This review covers a nanobody (VHH) of 112 residues modelled against a DUF1573 domain-containing protein, whose sequence here may be one domain of the whole. Everything said below about binding was inferred by computation; none of it was observed in an experiment. Residues are numbered sequentially along each chain, not by an antibody scheme.

Target sequence: MKYFLAFIAVATFIGCDYADKTPPGTPLIPKEAFDSTKFTTIEWIDSTKDYGKITEGQKLDVSFRFKNTGDKPLIIRTVRPGCGCTAAEPPKEPVAPGGEGLIKASFNSQGREGHNSKDIYIEANTKGTQNHKVHFDVEVEKGK

Starting design: EVQLVESGGGLVQAGGSLRLSCVASGITLSKYINAWYRQPPGNERDWVATIIMGDTYYADSVKGRFTVSRDNAKNTLYLQMNSLEPEDTATYYCWDYYHKIWGQGTLVTVSS

Structure prediction before any mutation:
Amino acid sequence: MKYFLAFIAVATFIGCDYADKTPPGTPLIPKEAFDSTKFTTIEWIDSTKDYGKITEGQKLDVSFRFKNTGDKPLIIRTVRPGCGCTAAEPPKEPVAPGGEGLIKASFNSQGREGHNSKDIYIEANTKGTQNHKVHFDVEVEKGK
Amino acid sequence: EVQLVESGGGLVQAGGSLRLSCVASGITLSKYINAWYRQPPGNERDWVATIIMGDTYYADSVKGRFTVSRDNAKNTLYLQMNSLEPEDTATYYCWDYYHKIWGQGTLVTVSS
């Protein structure tokens, strides 16, 4: 029995197609899974933040809290920063009814001296609108 | 190591049924969004079904005929396919959205 499982795995690998293959484009959760009968409601605990001052070259971790106030799982389908200086990915875990979630992003301050005012666009299965925006400000200072 | 292995494909007559299995190792399916996709011969990979925390979602072409489910004790995703049609002929793939991995696929051939 152990040999059959091991041999199946070895036979699978003869074609050099084993694990760690990068899929040809990571599929998004299909829009069909987001029909209106599956919508919930969202409350943003924070949607605008001021991160004060940082030194150029630092990476700033930003986060925005939300609550699922409805009766269906809340799914963040996309998280799209307004600039390439900010990196974010959607959380892969749904937020259960009554639960809380977090939008996380990282801001790279290199080359961004001065006042930075940034938007992050979120698509979720929410009644009223599926499109949300959160905002942060940060002052990037030149180091000594 | 995270791995998805599909099984249960084969040759079936139109109107028949098959149950596909996707066994996962290195992840816990009960916490994640998982899906079935299919690739008809010579075509792109198309979405079939998704399970999210116990809720199920289906492409219009399979609604009412296919059922996705999960057995937490066996860490296995299932696709029950009923009333199969020749247009359902494809290689069926399991997908884990969190780990961003595909299985190897299992071929389903529906003959008229």
């Amino acid at each position: 029995m152990k040999y059959f499982l091991a041999f199946i795995a070895v036979a699978t690998f003869i074609g050099c197609d084993y694990a760690d293959k990068t899929p040809p484009g990571t599929p998004l959760i299909p829009k069909e899974a987001f029909d209106s009968t599956k919508f919930t409601t969202i409350e943003w605990i924070d949607s605008t933040k001021d991160y004060g001052k940082i030194t150029e070259g630092q990476k700033l971790d930003v986060s925005f809290r939300f609550k699922n106030t409805g009766d269906k799982p809340l799914i963040i389908r996309t998280v799209r920063p307004g600039c390439g200086c900010t990196a974010a990915e959607p959380p892969k875990e749904p937020v259960a009814p009554g639960g809380e979630g977090l939008i996380k992003a990282s801001f790279n301050s290199q080359g961004r001296e001065g006042h930075n005012s940034k938007d992050i666009y979120i698509e979720a299965n929410t009644k009223g609108t599926q499109n949300h925006k959160v905002h942060f400000d940060v002052e990037v200072e030149k180091g000594k | 190591e995270v791995q998805l292995v599909e099984s249960g494909g084969g040759l079936v007559q139109a109107g028949g049924s098959l149950r596909l299995s996707c066994v996962a190792s290195g992840i816990t399916l009960s916490k994640y969004i998982n899906a079935w996709y299919r690739q008809p011969p010579g075509n792109e990979r198309d979405w079939v079904a998704t399970i999210i925390m116990g809720d199920t979602y289906y492409a219009d072409s399979v609604k009412g005929r296919f059922t996705v489910s999960r057995d937490n004790a066996k860490n296995t995703l299932y696709l029950q396919m009923n009333s199969l049609e020749p247009e359902d002929t494809a290689t069926y793939y399991c997908w884990d959205y969190y780990h961003k991995i595909w299985g190897q696929g299992t071929l389903v051939t529906v003959s008229s």

In the starting model, the binder sat across a largely nonpolar, proline-rich surface. Its CDR2 did much of the work: Ile52, Met53 and Asp55 lay against target residues Pro73, Ile75, Pro94 and Ala96, while Tyr57 reached target Ala33 and Lys38. Framework residue Trp47 covered Pro30, Glu32 and Ala33 of the target. In CDR3, Trp95 and Tyr97 met the stretch from Pro23 to Ile29, Tyr98 rested on Lys92, and Lys100 formed a salt bridge with Glu89. This design was the first template.

## Met53 to Arg with Tyr57 to Phe

Both mutations fell in CDR2. Met53 had packed against target Pro73, Pro94 and Ala96, and Tyr57 against target Ala33 and Lys38. This variant was predicted to bind the target less tightly than the template, which was kept. Neither new side chain was placed confidently, so the contacts could not explain the result. Arg would have brought charge to a nonpolar patch, and Phe lacked Tyr's hydroxyl; either could have contributed.

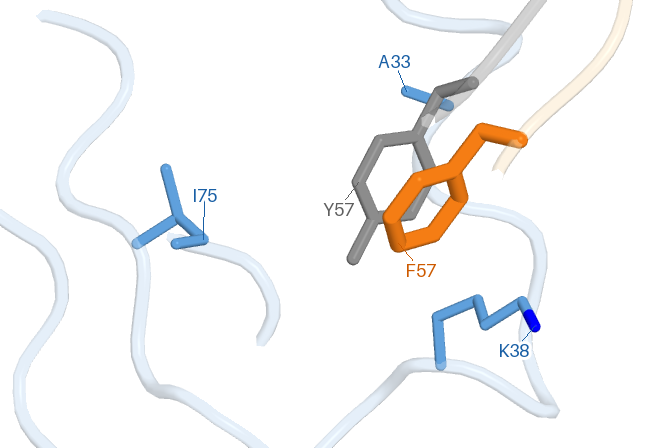
Tyr57 to Phe in close-up, with the old side chain gray, the new one orange, and target residues Ala33, Lys38 and Ile75 blue. In every panel, a dashed line is a polar contact in that particular model; a bond that most other predictions lack is treated as absent in the text.

## Lys100 to Asp

Lys100, in CDR3, had held a salt bridge to target Glu89. With Asp there instead, the overall complex was predicted to be more tightly bound, and the variant became the template. Asp100 only grazed target Thr22. The pose shifted: Ile33 gained Leu28 of the target, Trp47 and Tyr57 both gained Ile29, and Tyr57 gave up Ala33. The lost salt bridge cannot explain a gain; the added nonpolar contact around Ile29 may.

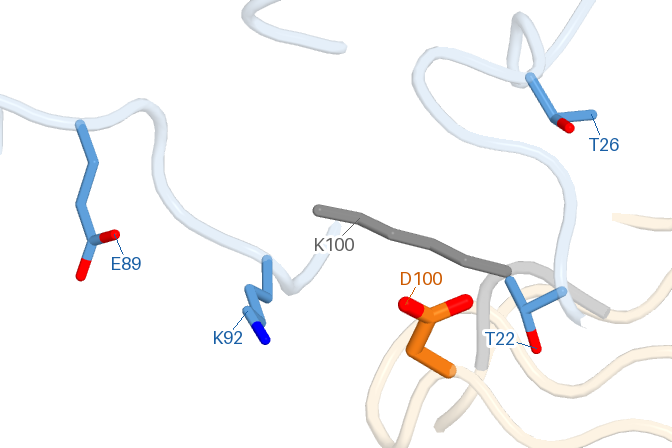
Lys100 to Asp, shown with target residues Thr22, Thr26, Glu89 and Lys92.

## Tyr97 to Asn

Tyr97, in CDR3, packed against target Leu28 and Lys92. The predictions gave reason to expect that Asn would make binding neither stronger nor weaker, and the template stayed. Asn97 made only a light contact with Lys92. The aromatic ring's packing apparently contributed little that could not be spared.

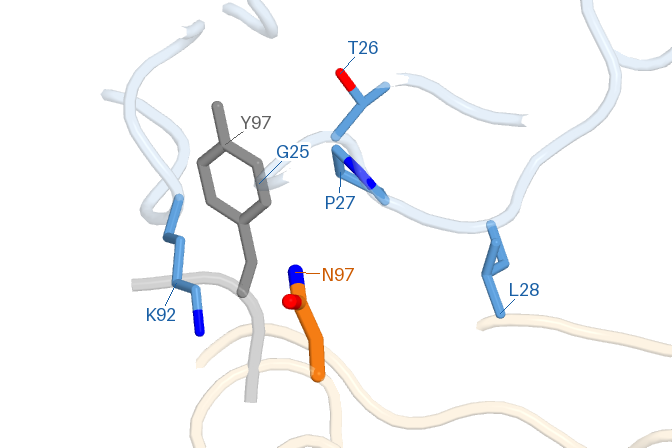
Tyr97 to Asn, shown with target residues Gly25, Thr26, Pro27, Leu28 and Lys92.

## Thr56 to Trp

Thr56, in CDR2, made a hydrogen bond to target Lys38 through its backbone. Predicted affinity after the mutation stood below that of the template, which was retained. The backbone bond survived. Trp95 and Trp102 gained contact with target Thr26, but Asp55 lost Pro73. The large new side chain made no target contact of its own, so its bulk probably brought no compensation.

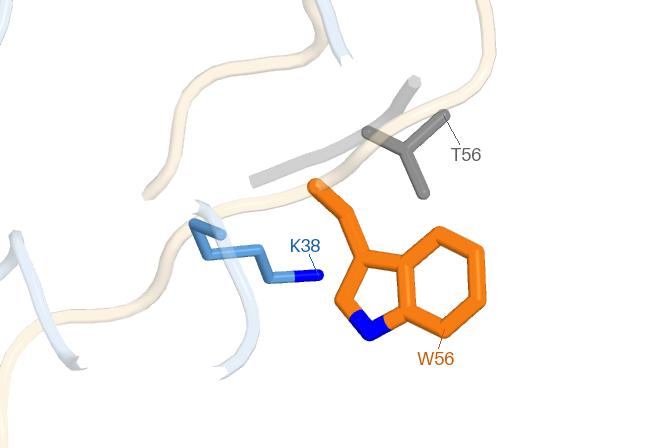
Thr56 to Trp, shown with target residue Lys38.

## Asp100 to Asn

This mutation removed the negative charge from Asp100, which had only brushed target Thr22. The binder with Asn100 was a comparable predicted hit to the template, which was not replaced. Asn100 had no steady contact with the target; Tyr57 regained Ala33 while Trp47 lost Ile29. A negative charge at this position therefore seemed unnecessary.

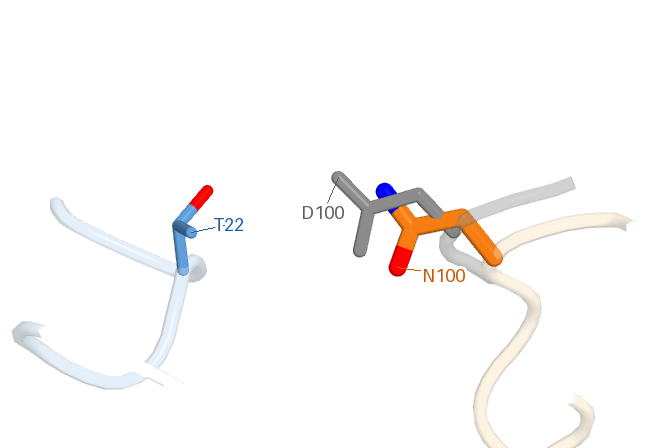
Asp100 to Asn, shown with target residue Thr22.

## Met53 to Val with Tyr57 to Phe

Met53 still covered target Pro73, Pro94 and Ala96, and Tyr57 now packed against Ile29, Phe34 and Lys38. Taken alone, this variant may well bind the target far less tightly than the template, by prediction, and it was set aside. The model settled on no reliable placement for either new residue. Val is shorter than Met and Phe has no hydroxyl, but the pair cannot be separated.

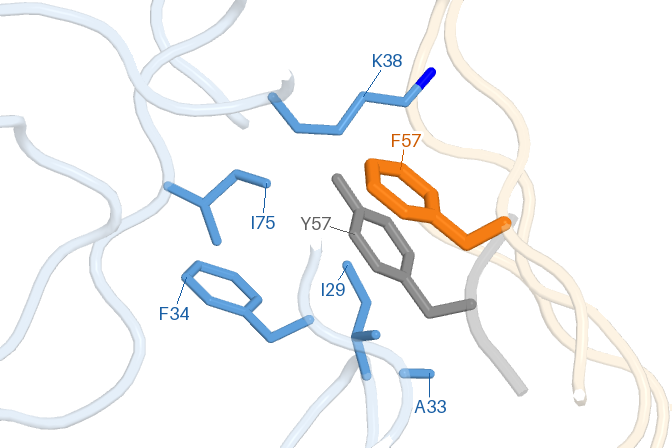
Tyr57 to Phe, shown with target residues Ile29, Ala33, Phe34, Lys38 and Ile75.

## Tyr97 to Arg

Tyr97 again started from contacts with target Leu28 and Lys92. The Arg97 variant was predicted to bind about as tightly as the template, which stood. Arg97 kept Leu28 but lost its packing on Lys92. The long side chain could probably still cover Leu28, which may be why the change was tolerated.

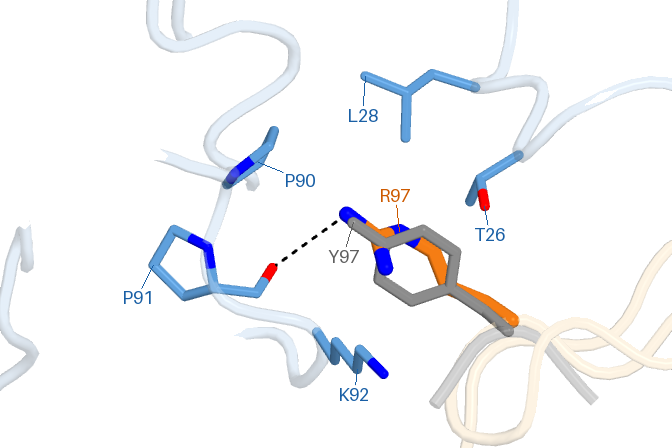
Tyr97 to Arg, shown with target residues Thr26, Leu28, Pro90, Pro91 and Lys92.

## Tyr57 to Leu with Tyr97 to Val

Tyr57 packed against target Ile29, Phe34 and Lys38, and Tyr97 against Leu28 and Lys92. With both mutations, the overall complex was predicted to be more loosely bound, and the template was unchanged. Neither replacement had a trustworthy position. Two aromatic, partly polar side chains had become small aliphatic ones, which may have left the surface less well covered, but the loss cannot be assigned to either.

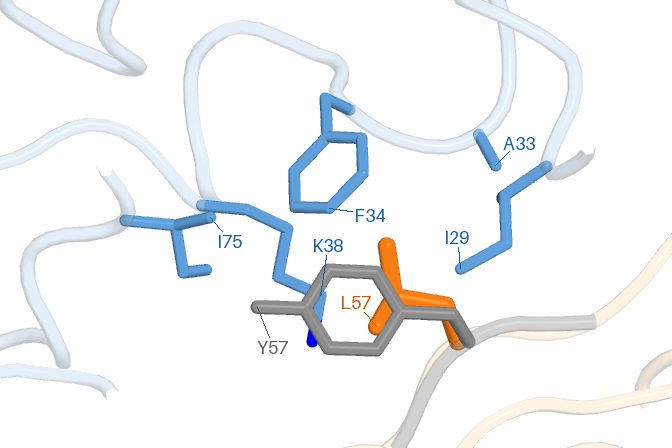
Tyr57 to Leu, shown with target residues Ile29, Ala33, Phe34, Lys38 and Ile75.

## Tyr98 to Gln

Tyr98, in CDR3, packed against target Lys92 and Glu93 and made a backbone hydrogen bond to Lys92. There was reason, on the predictions, to expect Gln to make binding neither stronger nor weaker, so the template remained. Gln98 had only light contact with Lys92, Glu93 and Pro94, while Trp102 gained Thr26. The Tyr ring seemed dispensable here.

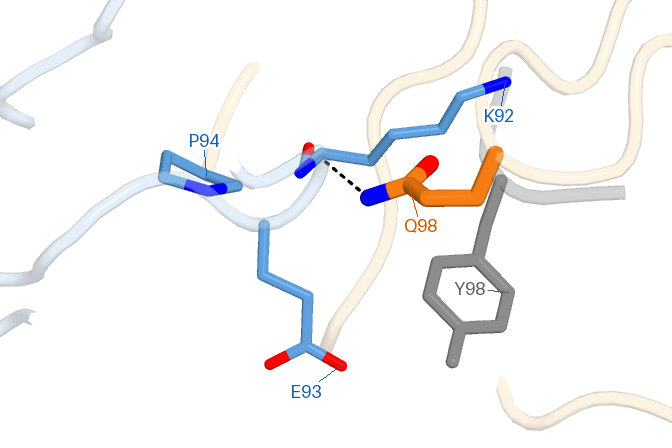
Tyr98 to Gln, shown with target residues Lys92, Glu93 and Pro94.

## Met53 to Pro

Here Met53, with its packing on target Pro73, Pro94 and Ala96, was changed by itself. Predicted affinity stood far below that of the template, which was kept. No dependable pose emerged for Pro53. Pro is rigid and lacks Met's long, flexible side chain, so both the loop and the nonpolar contact may have suffered.

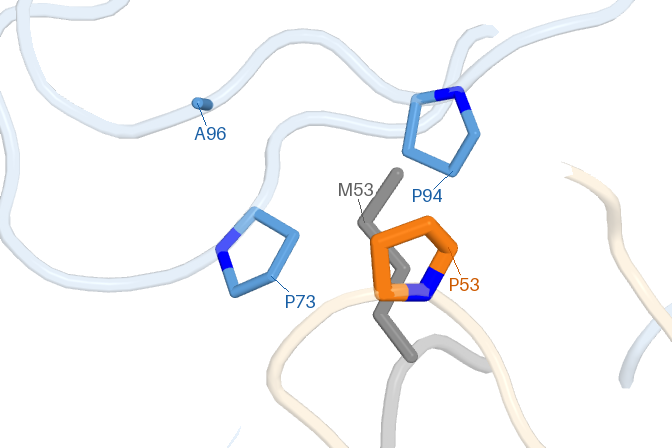
Met53 to Pro, shown with target residues Pro73, Pro94 and Ala96.

## Met53 to Val with Tyr97 to Gly

Met53 had the same three target neighbours, and Tyr97 packed against Leu28 and Lys92. The binder with both mutations was a weaker predicted hit than the template, which carried on. Neither new residue could be located with confidence. Both changes removed side-chain bulk, a plausible cause, though their shares are unknown.

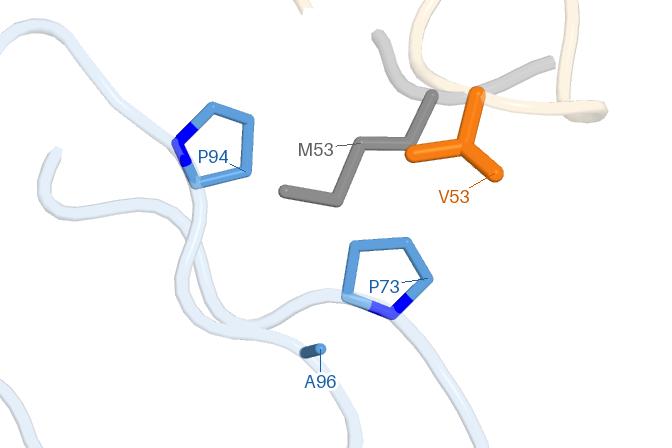
Met53 to Val, shown with target residues Pro73, Pro94 and Ala96.

## Thr50 to Gly

Thr50, in CDR2, packed against target Ile29. Taken alone, the Gly50 variant may well bind the target more tightly than the template, according to the predictions, and it became the new template. Gly50 merely grazed Ile29. Tyr57 gained Ala33, while Asp55 lost Pro73. Removing the side chain may have made room for its neighbours, but the contacts do not settle the matter.

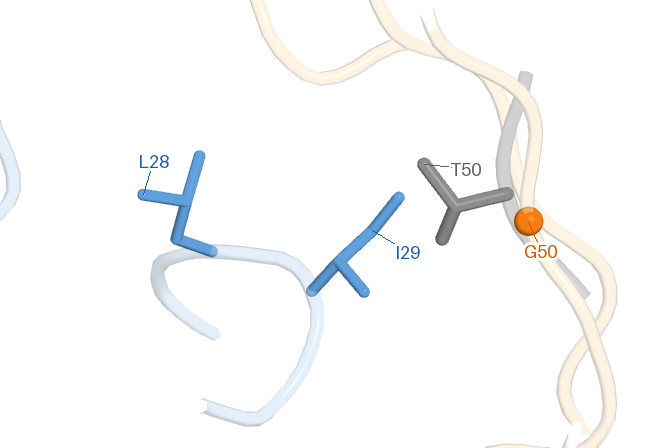
Thr50 to Gly, shown with target residues Leu28 and Ile29.

## Ile52 to Phe

Ile52, in CDR2, packed against target Ile29, Pro73, Ile75 and Pro94. The Phe52 variant was predicted to bind the target far less tightly than the template, which stayed in place. The model gave no firm position for Phe52. Both residues are nonpolar, so size is the likelier problem: the larger ring may not have fitted.

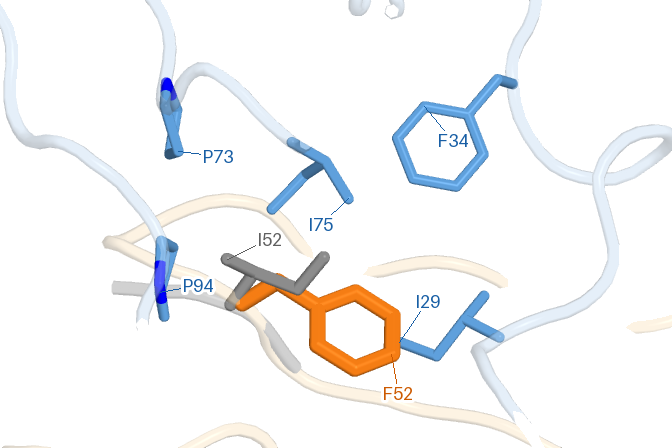
Ile52 to Phe, with the variant laid onto the earlier design's pose and target residues Ile29, Phe34, Pro73, Ile75 and Pro94 shown.

## Thr56 to Lys

Thr56 still offered its backbone hydrogen bond to target Lys38. With Lys56, the overall complex was predicted to be more loosely bound, and the template was not changed. The backbone bond remained, and Tyr37 gained a hydrogen bond to the backbone of Leu28. The contacts do not explain the loss; as with Trp, the longer side chain found no target partner.

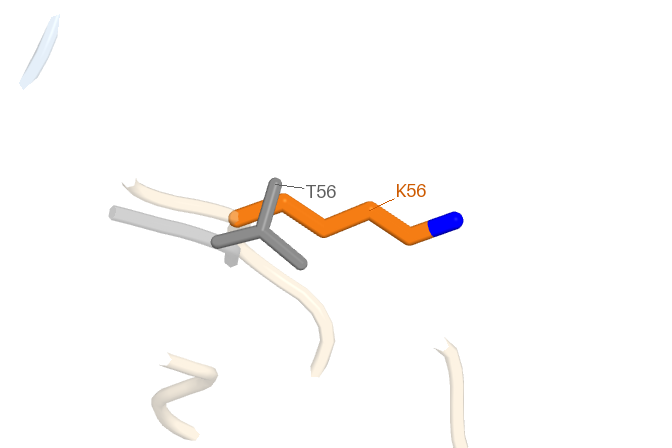
Thr56 to Lys, where no target residue lies close enough to be drawn.

## Tyr97 to Asn, on the Gly50 template

The mutation was repeated in the new background, where Tyr97 packed against target Pro27, Leu28 and Lys92. The predictions again gave reason to expect binding neither stronger nor weaker, and the template held. Asn97's side chain now formed a hydrogen bond to the backbone of Lys92, Asp55 regained Pro73, and Trp102 gained Pro27. The polar contact may have offset the lost packing.

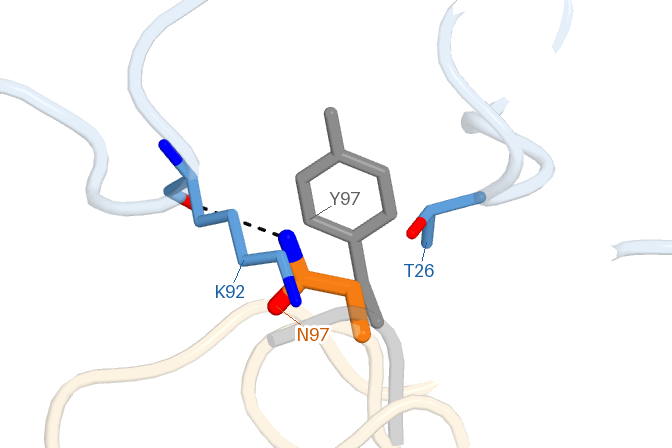
Tyr97 to Asn, with the old binder laid onto the new pose and target residues Thr26 and Lys92 shown.

## Tyr57 to Lys

Tyr57 packed against target Ile29, Ala33, Phe34 and Lys38. Predicted affinity after this single mutation stood far below that of the template, which was retained. The pose was different, and Lys57 kept only Ala33. It also sat near Lys38, so repulsion between like charges, together with the lost aromatic packing, probably contributed.

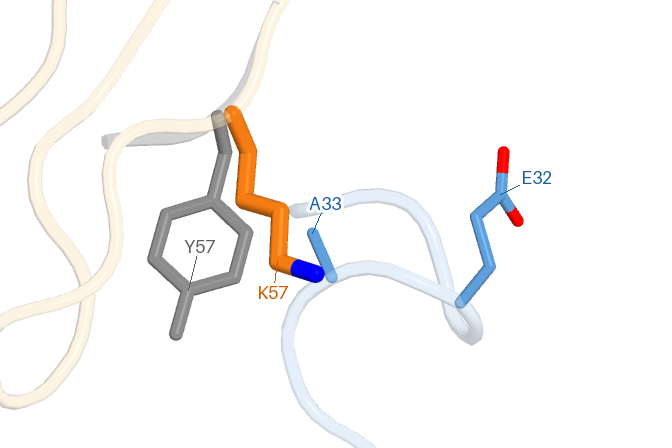
Tyr57 to Lys, with the old binder laid onto the new pose and target residues Glu32 and Ala33 shown.

## Tyr97 to Asn with Tyr98 to Gly

Tyr97 packed against target Pro27, Leu28 and Lys92; Tyr98 packed against Lys92 and made a backbone hydrogen bond to it. The binder with both mutations was a stronger predicted hit than the template, and replaced it. Asn97 packed against Leu28 and bonded with Lys92 through both its backbone and its side chain. Gly98 barely met Lys92, but Tyr32 moved onto Lys92 and Ile33 onto Ile75. Asn97 alone had been level, so the gain appeared only once Gly98 was added, perhaps because losing the ring freed space.

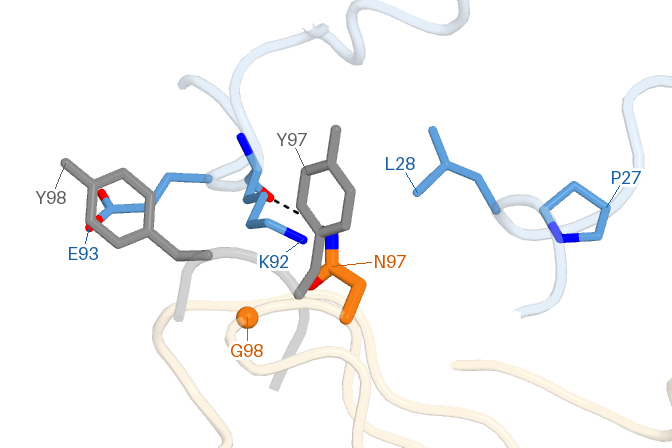
Tyr97 to Asn and Tyr98 to Gly, shown with target residues Pro27, Leu28, Lys92 and Glu93.

## Asn97 to Asp

Asn97 held Leu28 and its paired hydrogen bonds with Lys92. Taken alone, the Asp97 variant may well bind the target far less tightly than the template, by prediction, and it was not adopted. Only the backbone hydrogen bond to Lys92 remained, although Asp100 gained a salt bridge with Lys92. The new negative charge probably suited this spot less well than a neutral amide.

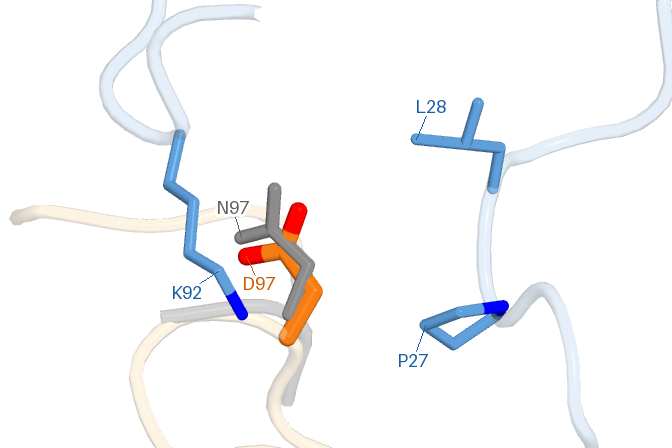
Asn97 to Asp, shown with target residues Pro27, Leu28 and Lys92.

## The final design

The best design carried Thr50 to Gly, Tyr97 to Asn, Tyr98 to Gly and Lys100 to Asp. It was predicted to bind far more tightly than the starting design, with moderate confidence in its modelled interface.

Final design: EVQLVESGGGLVQAGGSLRLSCVASGITLSKYINAWYRQPPGNERDWVAGIIMGDTYYADSVKGRFTVSRDNAKNTLYLQMNSLEPEDTATYYCWDNGHDIWGQGTLVTVSS

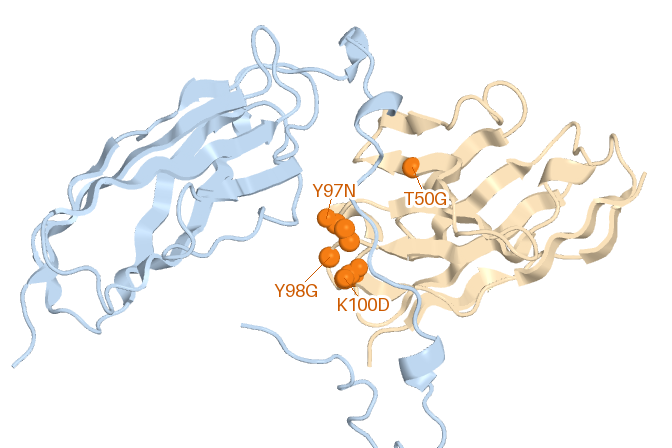
The whole final complex, with the target pale blue, the binder pale orange, and the side chains that differ from the start as orange spheres.

## What this target wants from a binder

The predictions favor a nonpolar CDR2 set against the target's prolines and Ile75. Position 52 wants Ile, since Phe was poorly tolerated. Position 53 favors a long, flexible, nonpolar side chain such as Met; Pro failed alone, while Arg and Val failed only in company, so the case against them is weaker. Position 57 favors Tyr, which can cover Ile29, Ala33 and Phe34 beside Lys38. Lys should be avoided there; Phe and Leu look doubtful but were never tested singly.

Small residues suited some positions. Gly was preferred to Thr at 50, and Gly98 helped alongside Asn97, though it was not tried alone. Thr56 is best left as it is, because both Trp and Lys lowered predicted binding even with the backbone bond to Lys38 intact.

At position 97, Asn can bond with Lys92 and touch Leu28. Tyr and Arg served about equally well in earlier templates, but Asp should be avoided. At position 100, Asp was favored over Lys, and Asn matched Asp, so leaving out Lys seems to matter more than adding a negative charge. Ile33 and Trp47 also line the modelled interface, but neither was varied, so their importance remains an inference from contacts alone.